The target is a DUF3870 domain-containing protein from Thermodesulfobacteriota.

Target sequence: MEEKERQRKIYKPRPGTLIFCGNSRLPENVTAKHVFGYFSVELEVDPVDFKIIDASCTLLPSLGEKVLLNALIGYEVEEGIESAVNEIEGRFFSTTKRAIIAAIEDAYRRYTDYLKEKGVDRE

Starting nanobody, numbered sequentially along the chain: QVQLVESGGGLVQAGGSLRLSCAASGITVSSSSMAWYRQDPGKQRALVARILKNGFLLYDDSVKGRFTISRDNAKNTVHLQMNSLKPEDTAVYYCNARDFKVRAEYWGQGTQVTVSS

Folding the sequences together gives this model.
């Protein structure tokens, strides 16, 4: 029952999907000096209803990526971002936790920039 | 329990106007993503207009400039003002709400809009 309510629909071909990519890196003065790199999060978004169709990230093992995908896919971008941040805040215990969240929020910023660029109205 | 109740549909002449209303209970409109969808026979529901939680308004290209989505937070109600109606606007219109807190999506019963030539 719950799985059916959250089941992703099989998408029919549409004009190109949108890709919003967010990046982050560890602060220079973090004690994990031997770990330098970017986290990248990519969101594939339906341009009609702005639902997240798919997502991926770098530097995250497959279990962590699965948790992220389950929190993101099927939701409108803003909702998916909030869901993913909450999951990571509550379930991820790693030195990279903040960087993952920052990358997700950077992807959200690119999404809101896109809305502004398209002249989307505000209430 | 969450309920969404649409009203304001009906039969109208081309060029006319309708105002759809969605009264919500069990969910707070001001902190939710609210939308109107339409459904044509044999097709999937399609987004017409959405208010994002962050206040941005999204419209399908076919309705931009003619339809306005709004919410009345005091009455916990969402509206769709439909102006300059065309026969192709004929469809069943559904109110949609998403409650991120419980990761749930809710639909109203739908209201028929019919635009005659």
């Amino acid at each position: 029952m719950e799985e059916k309510e959250r089941q992703r629909k099989i998408y029919k071909p549409r004009p190109g999907t949108l890709i919003f990519c967010g990046n982050s890196r560890l602060p220079e003065n973090v004690t994990a000096k031997h770990v330098f790199g970017y986290f990248s999060v990519e969101l594939e978004v339906d341009p009609v209803d702005f639902k997240i169709i798919d997502a991926s990230c770098t530097l995250l093992p497959s279990l962590g990526e699965k948790v992220l995908l389950n929190a993101l896919i099927g939701y409108e971008v803003e909702e998916g971002i909030e869901s993913a941040v909450n999951e990571i805040e509550g379930r991820f215990f790693s030195t990279t936790k903040r960087a993952i969240i920052a990358a997700i929020e950077d992807a959200y910023r690119r999404y809101t920039d896109y809305l502004k660029e398209k002249g989307v109205d505000r209430e | 329990q969450v309920q969404l109740v649409e009203s304001g549909g009906g039969l109208v002449q081309a060029g006319g106007s309708l105002r759809l209303s969605c009264a919500a209970s069990g969910i707070t409109v001001s902190s939710s993503s609210m939308a109107w969808y339409r459904q044509d026979p044999g097709k999937q529901r399609a987004l017409v207009a959405r208010i994002l939680k962050n206040g941005f308004l999204l419209y399908d290209d076919s309705v931009k400039g003619r339809f306005t989505i709004s919410r009345d937070n005091a009455k916990n109600t969402v509206h769709l003002q439909m102006n300059s109606l065309k026969p192709e606007d004929t469809a069943v219109y559904y109110c949609n709400a998403r409650d991120f807190k419980v990761r749930a999506e809710y639909w109203g019963q739908g209201t028929q809009v019919t635009v005659s030539s």

All structures and binding effects described here are computed predictions, not experimental findings.

## Trial 1: positions 52 and 58

Should L52M/L58F count as a gain-of-binding variant? No, it is predicted to lose binding against the parent, the best design so far, which here is the starting nanobody. In the parent's CDR2 loop, Leu52 rests against the target's Glu76 and Leu58 against its Phe50. The variant has no reliable pose, so its contacts are unknown. Longer or bulkier side chains may fit poorly here.

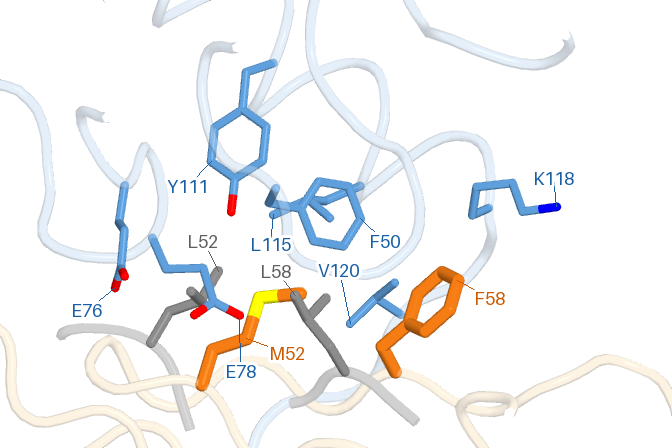
L52M/L58F near the target's Phe50, Glu76 and Leu115, with old side chains gray, new ones orange and target residues blue. These views use one predicted model apiece and draw its polar contacts as dashes; the description keeps to bonds found in a majority of the models.

## Trial 2: positions 52 and 103

What is the verdict on L52P/R103L? Detrimental, by prediction. The parent's Arg103, in CDR3, lies against the target's Tyr75 and hydrogen-bonds to its Ser83. A leucine side chain cannot make that bond, and proline at 52 restricts the CDR2 backbone. Either could explain why the model cannot place this variant with confidence.

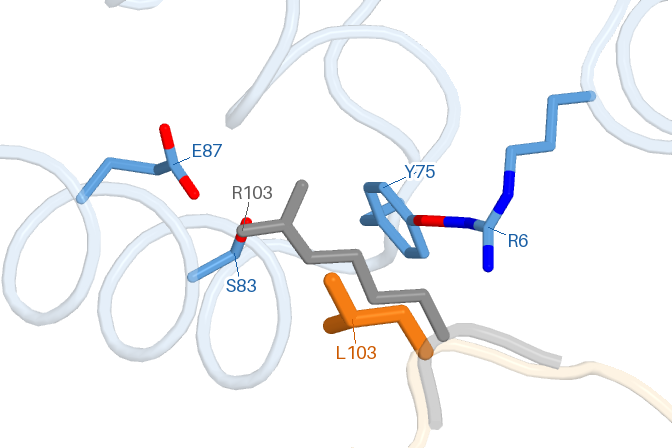
R103L overlaid on the parent's pose, near the target's Tyr75 and Ser83.

## Trial 3: positions 56 and 57

Does F56L/L57I gain or lose affinity relative to the parent? It is predicted to lose affinity, and its placement is uncertain. The parent's Phe56 sits against the target's Leu115, Val120 and Arg122, while Leu57 pairs backbone to backbone with the target's Asp121. Both substitutions stay hydrophobic, so shape may matter: one removes a flat ring, and the other branches close to the backbone.

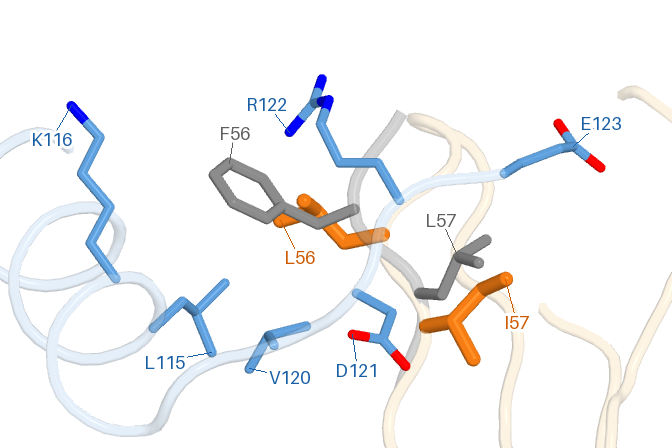
F56L/L57I beside the target's Leu115, Val120, Asp121 and Arg122.

## Trial 4: positions 33 and 55

How does binding shift, if at all, with S33A/G55S? Predicted binding shifts downward, and no clear pose emerges. Ser33 in CDR1 only grazes the target's Glu79 in the parent, but Gly55 makes a backbone hydrogen bond with the target's Glu123. Glycine allows turns that other residues resist, so serine may disturb the loop, though the lost hydroxyl at 33 could also contribute.

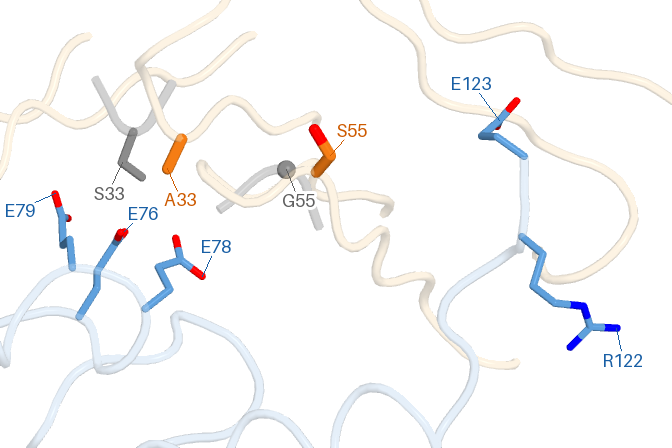
S33A/G55S near the target's Glu79, Arg122 and Glu123.

## Trial 5: positions 52 and 57

In which direction does L52F/L57F push binding? Downward, according to the model. The parent's Leu52 touches the target's Glu76, and Leu57 lies along target residues Asp121 to Glu123. Rings add bulk beside these charged groups without offering them a good hydrogen-bond partner, which may be why the variant has no dependable pose.

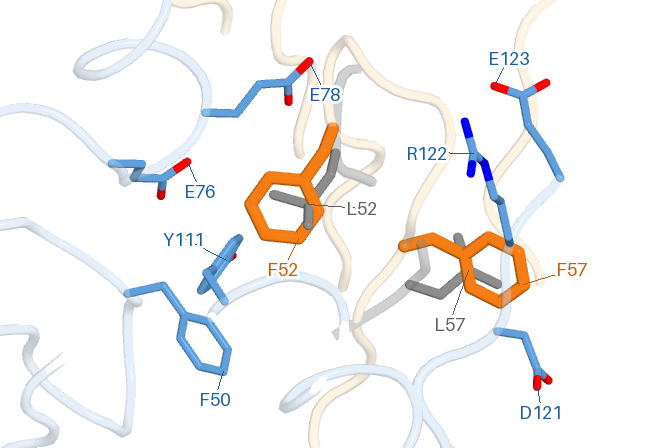
L52F/L57F near the target's Glu76 and Asp121 to Glu123.

## Trial 6: positions 57 and 104

Is L57D/A104P a gain-of-binding variant? No, computed binding falls and the pose is unresolved. Aspartate brings a negative charge to where Leu57 meets the target's Asp121 and Glu123, so repulsion is plausible. The parent's Ala104 makes no lasting target contact, but proline there could reshape CDR3.

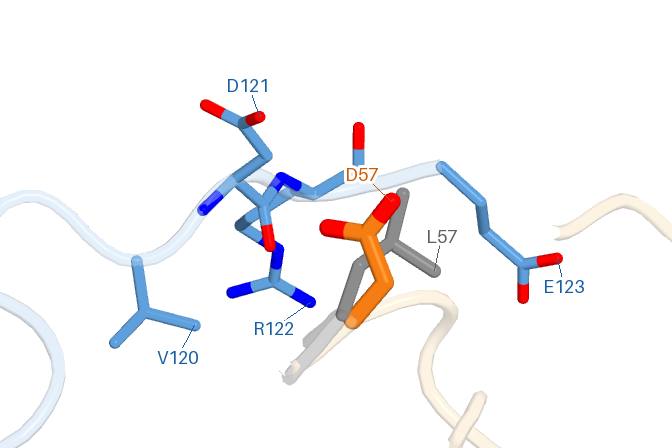
L57D overlaid on the parent's pose, beside the target's Asp121 and Glu123.

## Trial 7: positions 50 and 56

And the verdict on R50Y/F56M? The prediction is detrimental. The parent's Arg50 in CDR2 just brushes the target's Asp49, and tyrosine removes a positive charge near that acid. Methionine replaces the Phe56 ring that lay against the target's Leu115 and Val120. Either loss might matter, and there is no trustworthy pose to inspect.

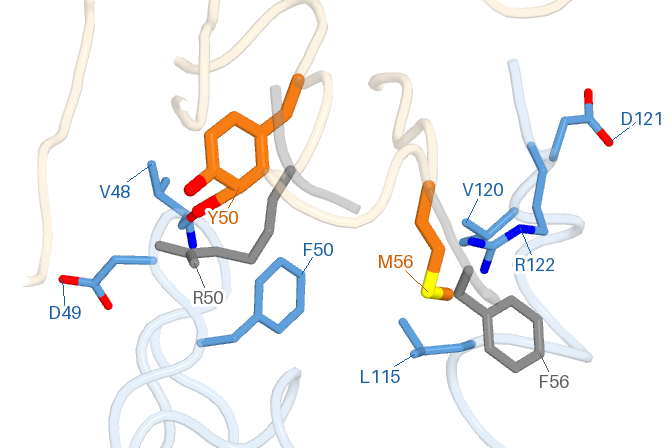
R50Y/F56M near the target's Asp49, Leu115 and Val120.

## Trial 8: positions 55 and 100

Does G55E/F100S gain affinity or lose it? It loses predicted affinity, with no convincing pose. Glutamate replaces the flexible Gly55 and adds negative charge beside the target's Glu123. In CDR3, serine offers far less surface than Phe100, which rests on the target's Glu79 in the parent. Both are plausible costs.

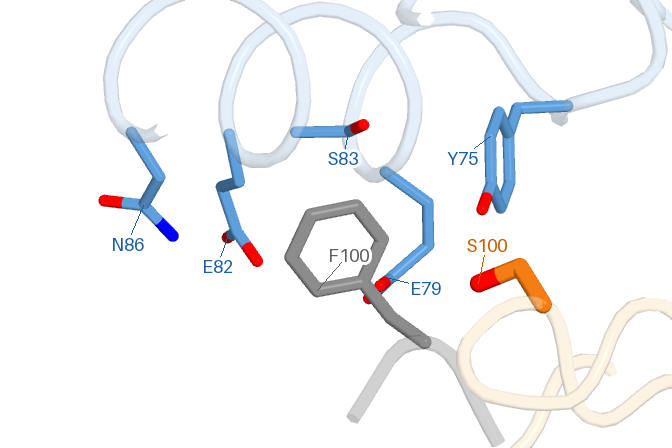
F100S near the target's Glu79, Glu82 and Ser83.

## Trial 9: positions 56 and 57

Does binding shift with F56D/L57W? It is expected to shift downward, and the model finds no settled placement. Aspartate puts a charge where Phe56 covered the target's hydrophobic Leu115 and Val120. Tryptophan may also crowd the backbone pairing between Leu57 and the target's Asp121. The starting nanobody remains the parent.

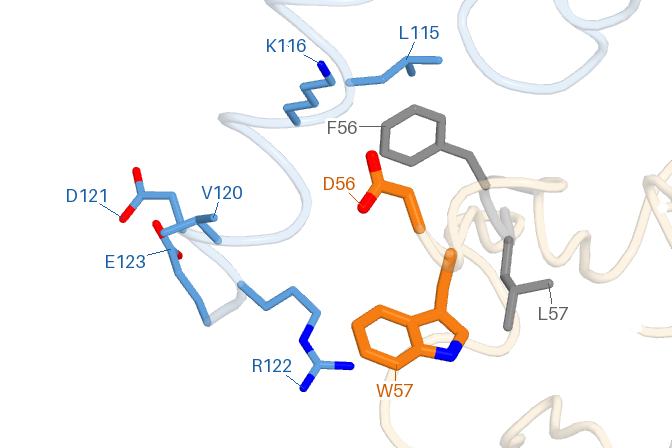
F56D/L57W beside the target's Leu115, Val120 and Asp121.

## Trial 10: positions 54 and 56

Which way does N54Q/F56Y push binding? Upward, in the prediction, and it becomes the parent. Asn54 made backbone hydrogen bonds with the target's Glu78 and Arg122. The longer Gln54 bonds to the Glu78 backbone and keeps a backbone bond to Arg122. Tyr56 retains a ring against the target's Leu115, trades Val120 for Lys116, and adds a hydrogen bond to Arg122.

The pose also moves. The binder's Ser33 now hydrogen-bonds to the target's Glu78, Arg50 bonds to the backbone of its Val48, and Leu52 reaches its Phe50. Lys53 loses a salt bridge to the target's Glu82, and Arg103 leaves its Tyr75. The new contacts seem to outweigh the losses, but neither substitution can take sole credit.

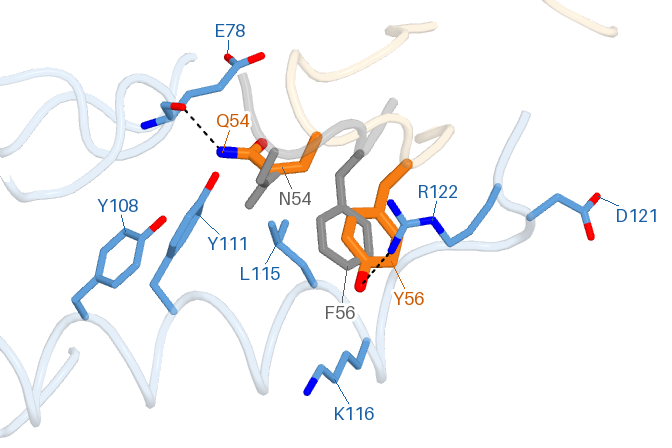
N54Q/F56Y among the target's Glu78, Leu115, Lys116 and Arg122.

## Trial 11: positions 52 and 53

Should L52V/K53L be considered a gain-of-binding variant? Yes, it gains predicted binding and is carried forward. Val52 gives up the target's Phe50 but still touches its Glu78 and Leu115. Leu53 keeps the packing and backbone hydrogen bond that Lys53 made with Glu78, and neither needs a charge. Meanwhile, the binder's Gln54 settles against the target's Tyr111, and Leu58 against its Leu115. Perhaps the more compact pair lets the loop seat closer.

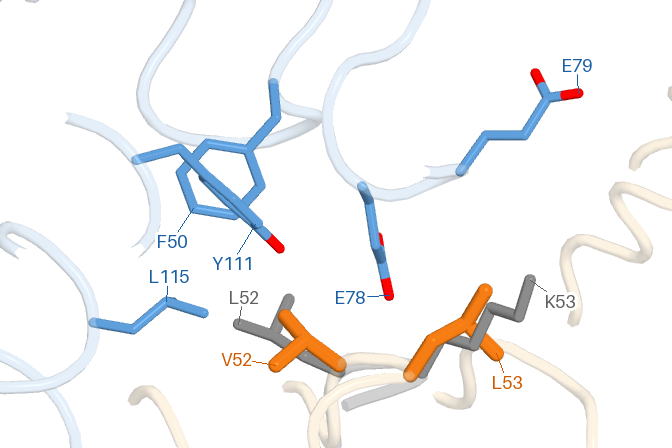
L52V/K53L near the target's Phe50, Glu78 and Leu115.

## Trial 12: positions 50 and 58

What is the verdict on R50I/L58Q? Strongly detrimental, as modelled. Ile50 touches the target's Asp49 but lacks the hydrogen bond from Arg50 to the target's Val48 backbone. Gln58 abandons the target's Phe50 and Leu115, where Leu58 sat, and bonds to the backbone of its Pro47 and Val48.

The binder shifts, with Val52 moving from the target's Glu78 and Leu115 to its Phe50 and Glu76. Leu53 gains a backbone bond to Glu76, while Ser33 loses its bond to Glu78. The new hydrogen bonds apparently do not repay the lost hydrophobic packing and the looser hold on Glu78.

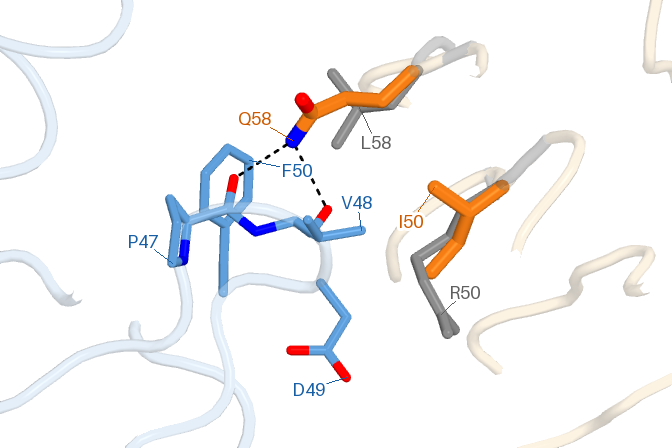
R50I/L58Q near the target's Pro47 to Phe50, with the parent overlaid on the new pose.

## Trial 13: positions 33 and 53

Does S33N/L53Y gain or lose affinity? It is predicted to lose a great deal, and its pose is unreliable. The parent's Ser33 and Leu53 both hydrogen-bond to the target's Glu78, Leu53 through its backbone. Both replacements can form hydrogen bonds, but both are larger and may crowd that glutamate.

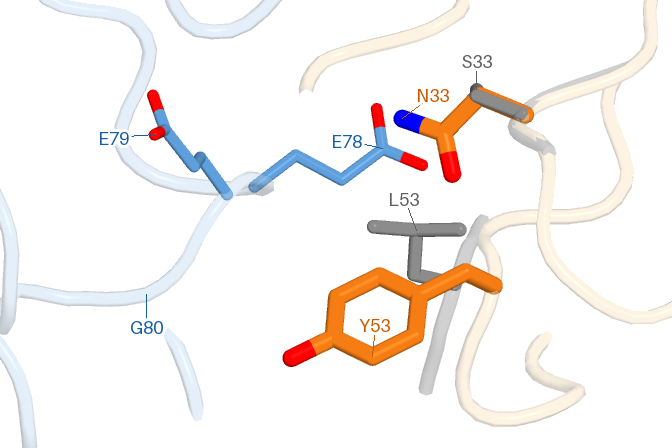
S33N/L53Y overlaid on the parent's pose, near the target's Glu78 and Glu79.

## Trial 14: positions 56 and 58

How does binding shift with Y56R/L58Y? Sharply downward in the model, which yields no credible pose. The parent's Tyr56 lies against the target's Leu115, Lys116, Gly119 and Arg122, so arginine trades the ring for a positive charge among basic residues. Tyrosine at 58 may be too bulky where leucine meets the target's Phe50 and Leu115.

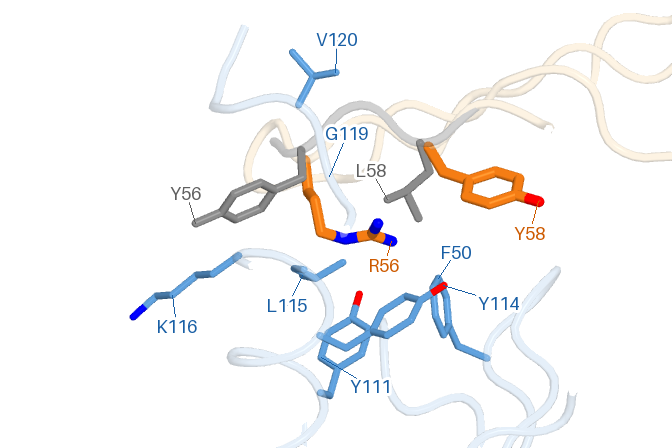
Y56R/L58Y overlaid on the parent's pose, near the target's Phe50, Leu115 and Lys116.

## Trial 15: positions 57 and 98

In which direction does L57G/R98K push binding? Predicted binding goes up, and this variant becomes the parent. Gly57 keeps the backbone hydrogen bond that Leu57 was now making with the target's Val120, which needs no side chain. In CDR3, Lys98 retains the salt bridge from Arg98 to the target's Glu76 but drops its contacts with Asp49 and Glu78.

Elsewhere, the binder's Gly55 pairs with the target's Arg122 backbone and Leu58 reaches its Lys118, while Tyr56 leaves Arg122 and the framework's Arg71 leaves the target's Glu123. A more flexible CDR2 may fit better, but this mixed exchange does not clearly explain the gain.

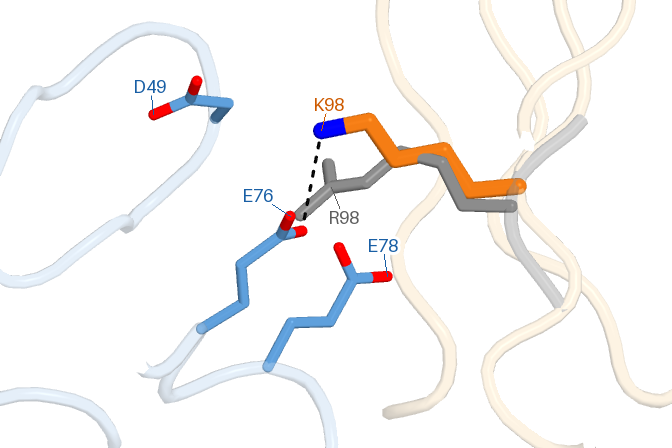
R98K near the target's Asp49, Glu76 and Glu78.

## Trial 16: positions 51 and 59

Is I51L/Y59L a gain-of-binding variant? No, predicted binding is about unchanged, so the parent stays. In CDR2, Ile51 hardly reached the target's Glu78, whereas Leu51 rests on its Arg122. Leu59 loses the contact Tyr59 made with the target's Val120. The effects may cancel, or both may be small.

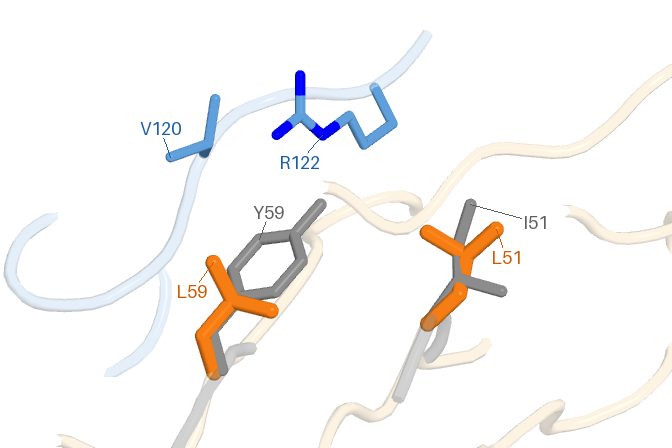
I51L/Y59L near the target's Val120 and Arg122.

## Trial 17: positions 33 and 100

And the verdict on S33E/F100L? Severely detrimental, by prediction, with no secure pose. Glutamate replaces the serine that hydrogen-bonds to the target's Glu78, probably setting like charges against each other. Leucine also removes the broad Phe100 ring that spans the target's Glu76, Glu78 and Glu79.

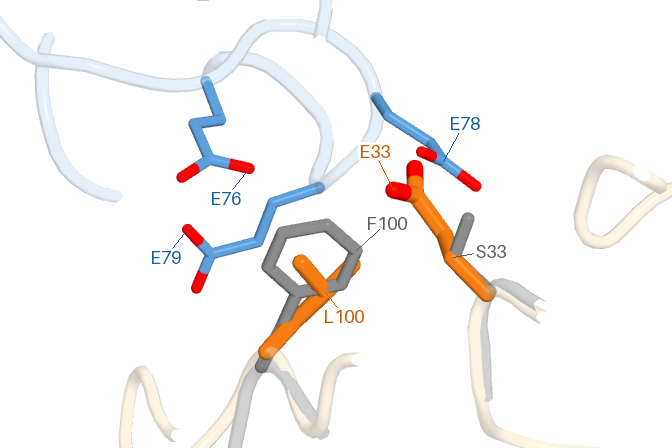
S33E/F100L overlaid on the parent's pose, near the target's Glu76, Glu78 and Glu79.

## Trial 18: positions 55 and 58

Does G55H/L58G gain or lose affinity? Its computed affinity drops steeply, and its placement is doubtful. Histidine may strain the loop where Gly55 pairs with the target's Arg122 backbone. Glycine at 58 removes the side chain that meets the target's Phe50, Leu115 and Lys118.

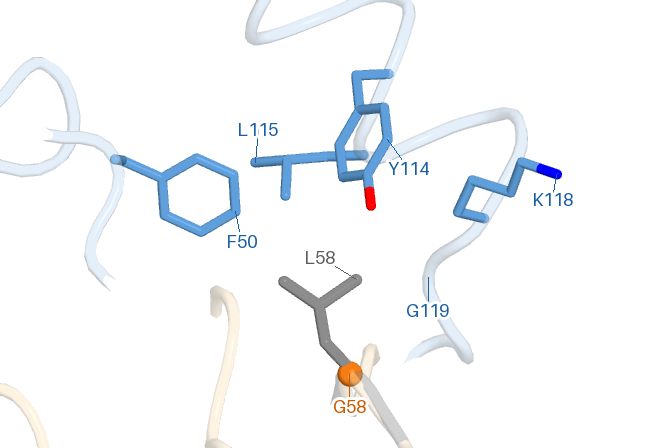
L58G overlaid on the parent's pose, near the target's Phe50, Leu115 and Lys118.

## What the predictions favor

The best design comes from trial 15 and carries L52V/K53L/N54Q/F56Y/L57G/R98K. It is predicted to bind far better than the start, with a confidently modelled interface.

Final sequence: QVQLVESGGGLVQAGGSLRLSCAASGITVSSSSMAWYRQDPGKQRALVARIVLQGYGLYDDSVKGRFTISRDNAKNTVHLQMNSLKPEDTAVYYCNAKDFKVRAEYWGQGTQVTVSS

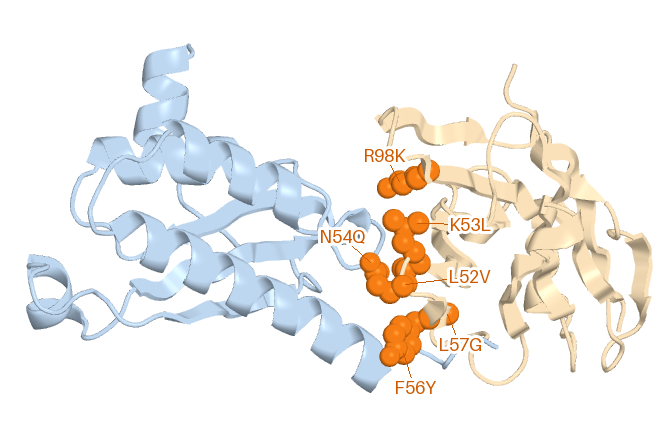
The final complex, with the target pale blue, the binder pale orange and side chains that differ from the start as orange spheres.

So what does this target want? Since substitutions came in pairs, each preference is an inference. The predictions favor a CDR2 that covers the target's hydrophobic patch around Phe50 and Leu115, with compact Val52, an aromatic ring at 56 and leucine at 58. Glycines at 55 and 57 suit backbone pairing with the target's Arg122 and Val120, while Arg50 bonds to its Val48 backbone.

The target's Glu78 is held by the binder's small, polar Ser33, by Leu53, and by Gln54, which also bonds to the target's Tyr111. In CDR3, Phe100 covers the acidic stretch, and positive side chains at 98 and 103 pair with the target's Glu76 and Glu79.

The predictions discourage added bulk at binder positions 33, 52, 55 and 57, acidic side chains facing the target's acids, loss of the ring at 56 or 100, and aromatic, polar or missing side chains at 58.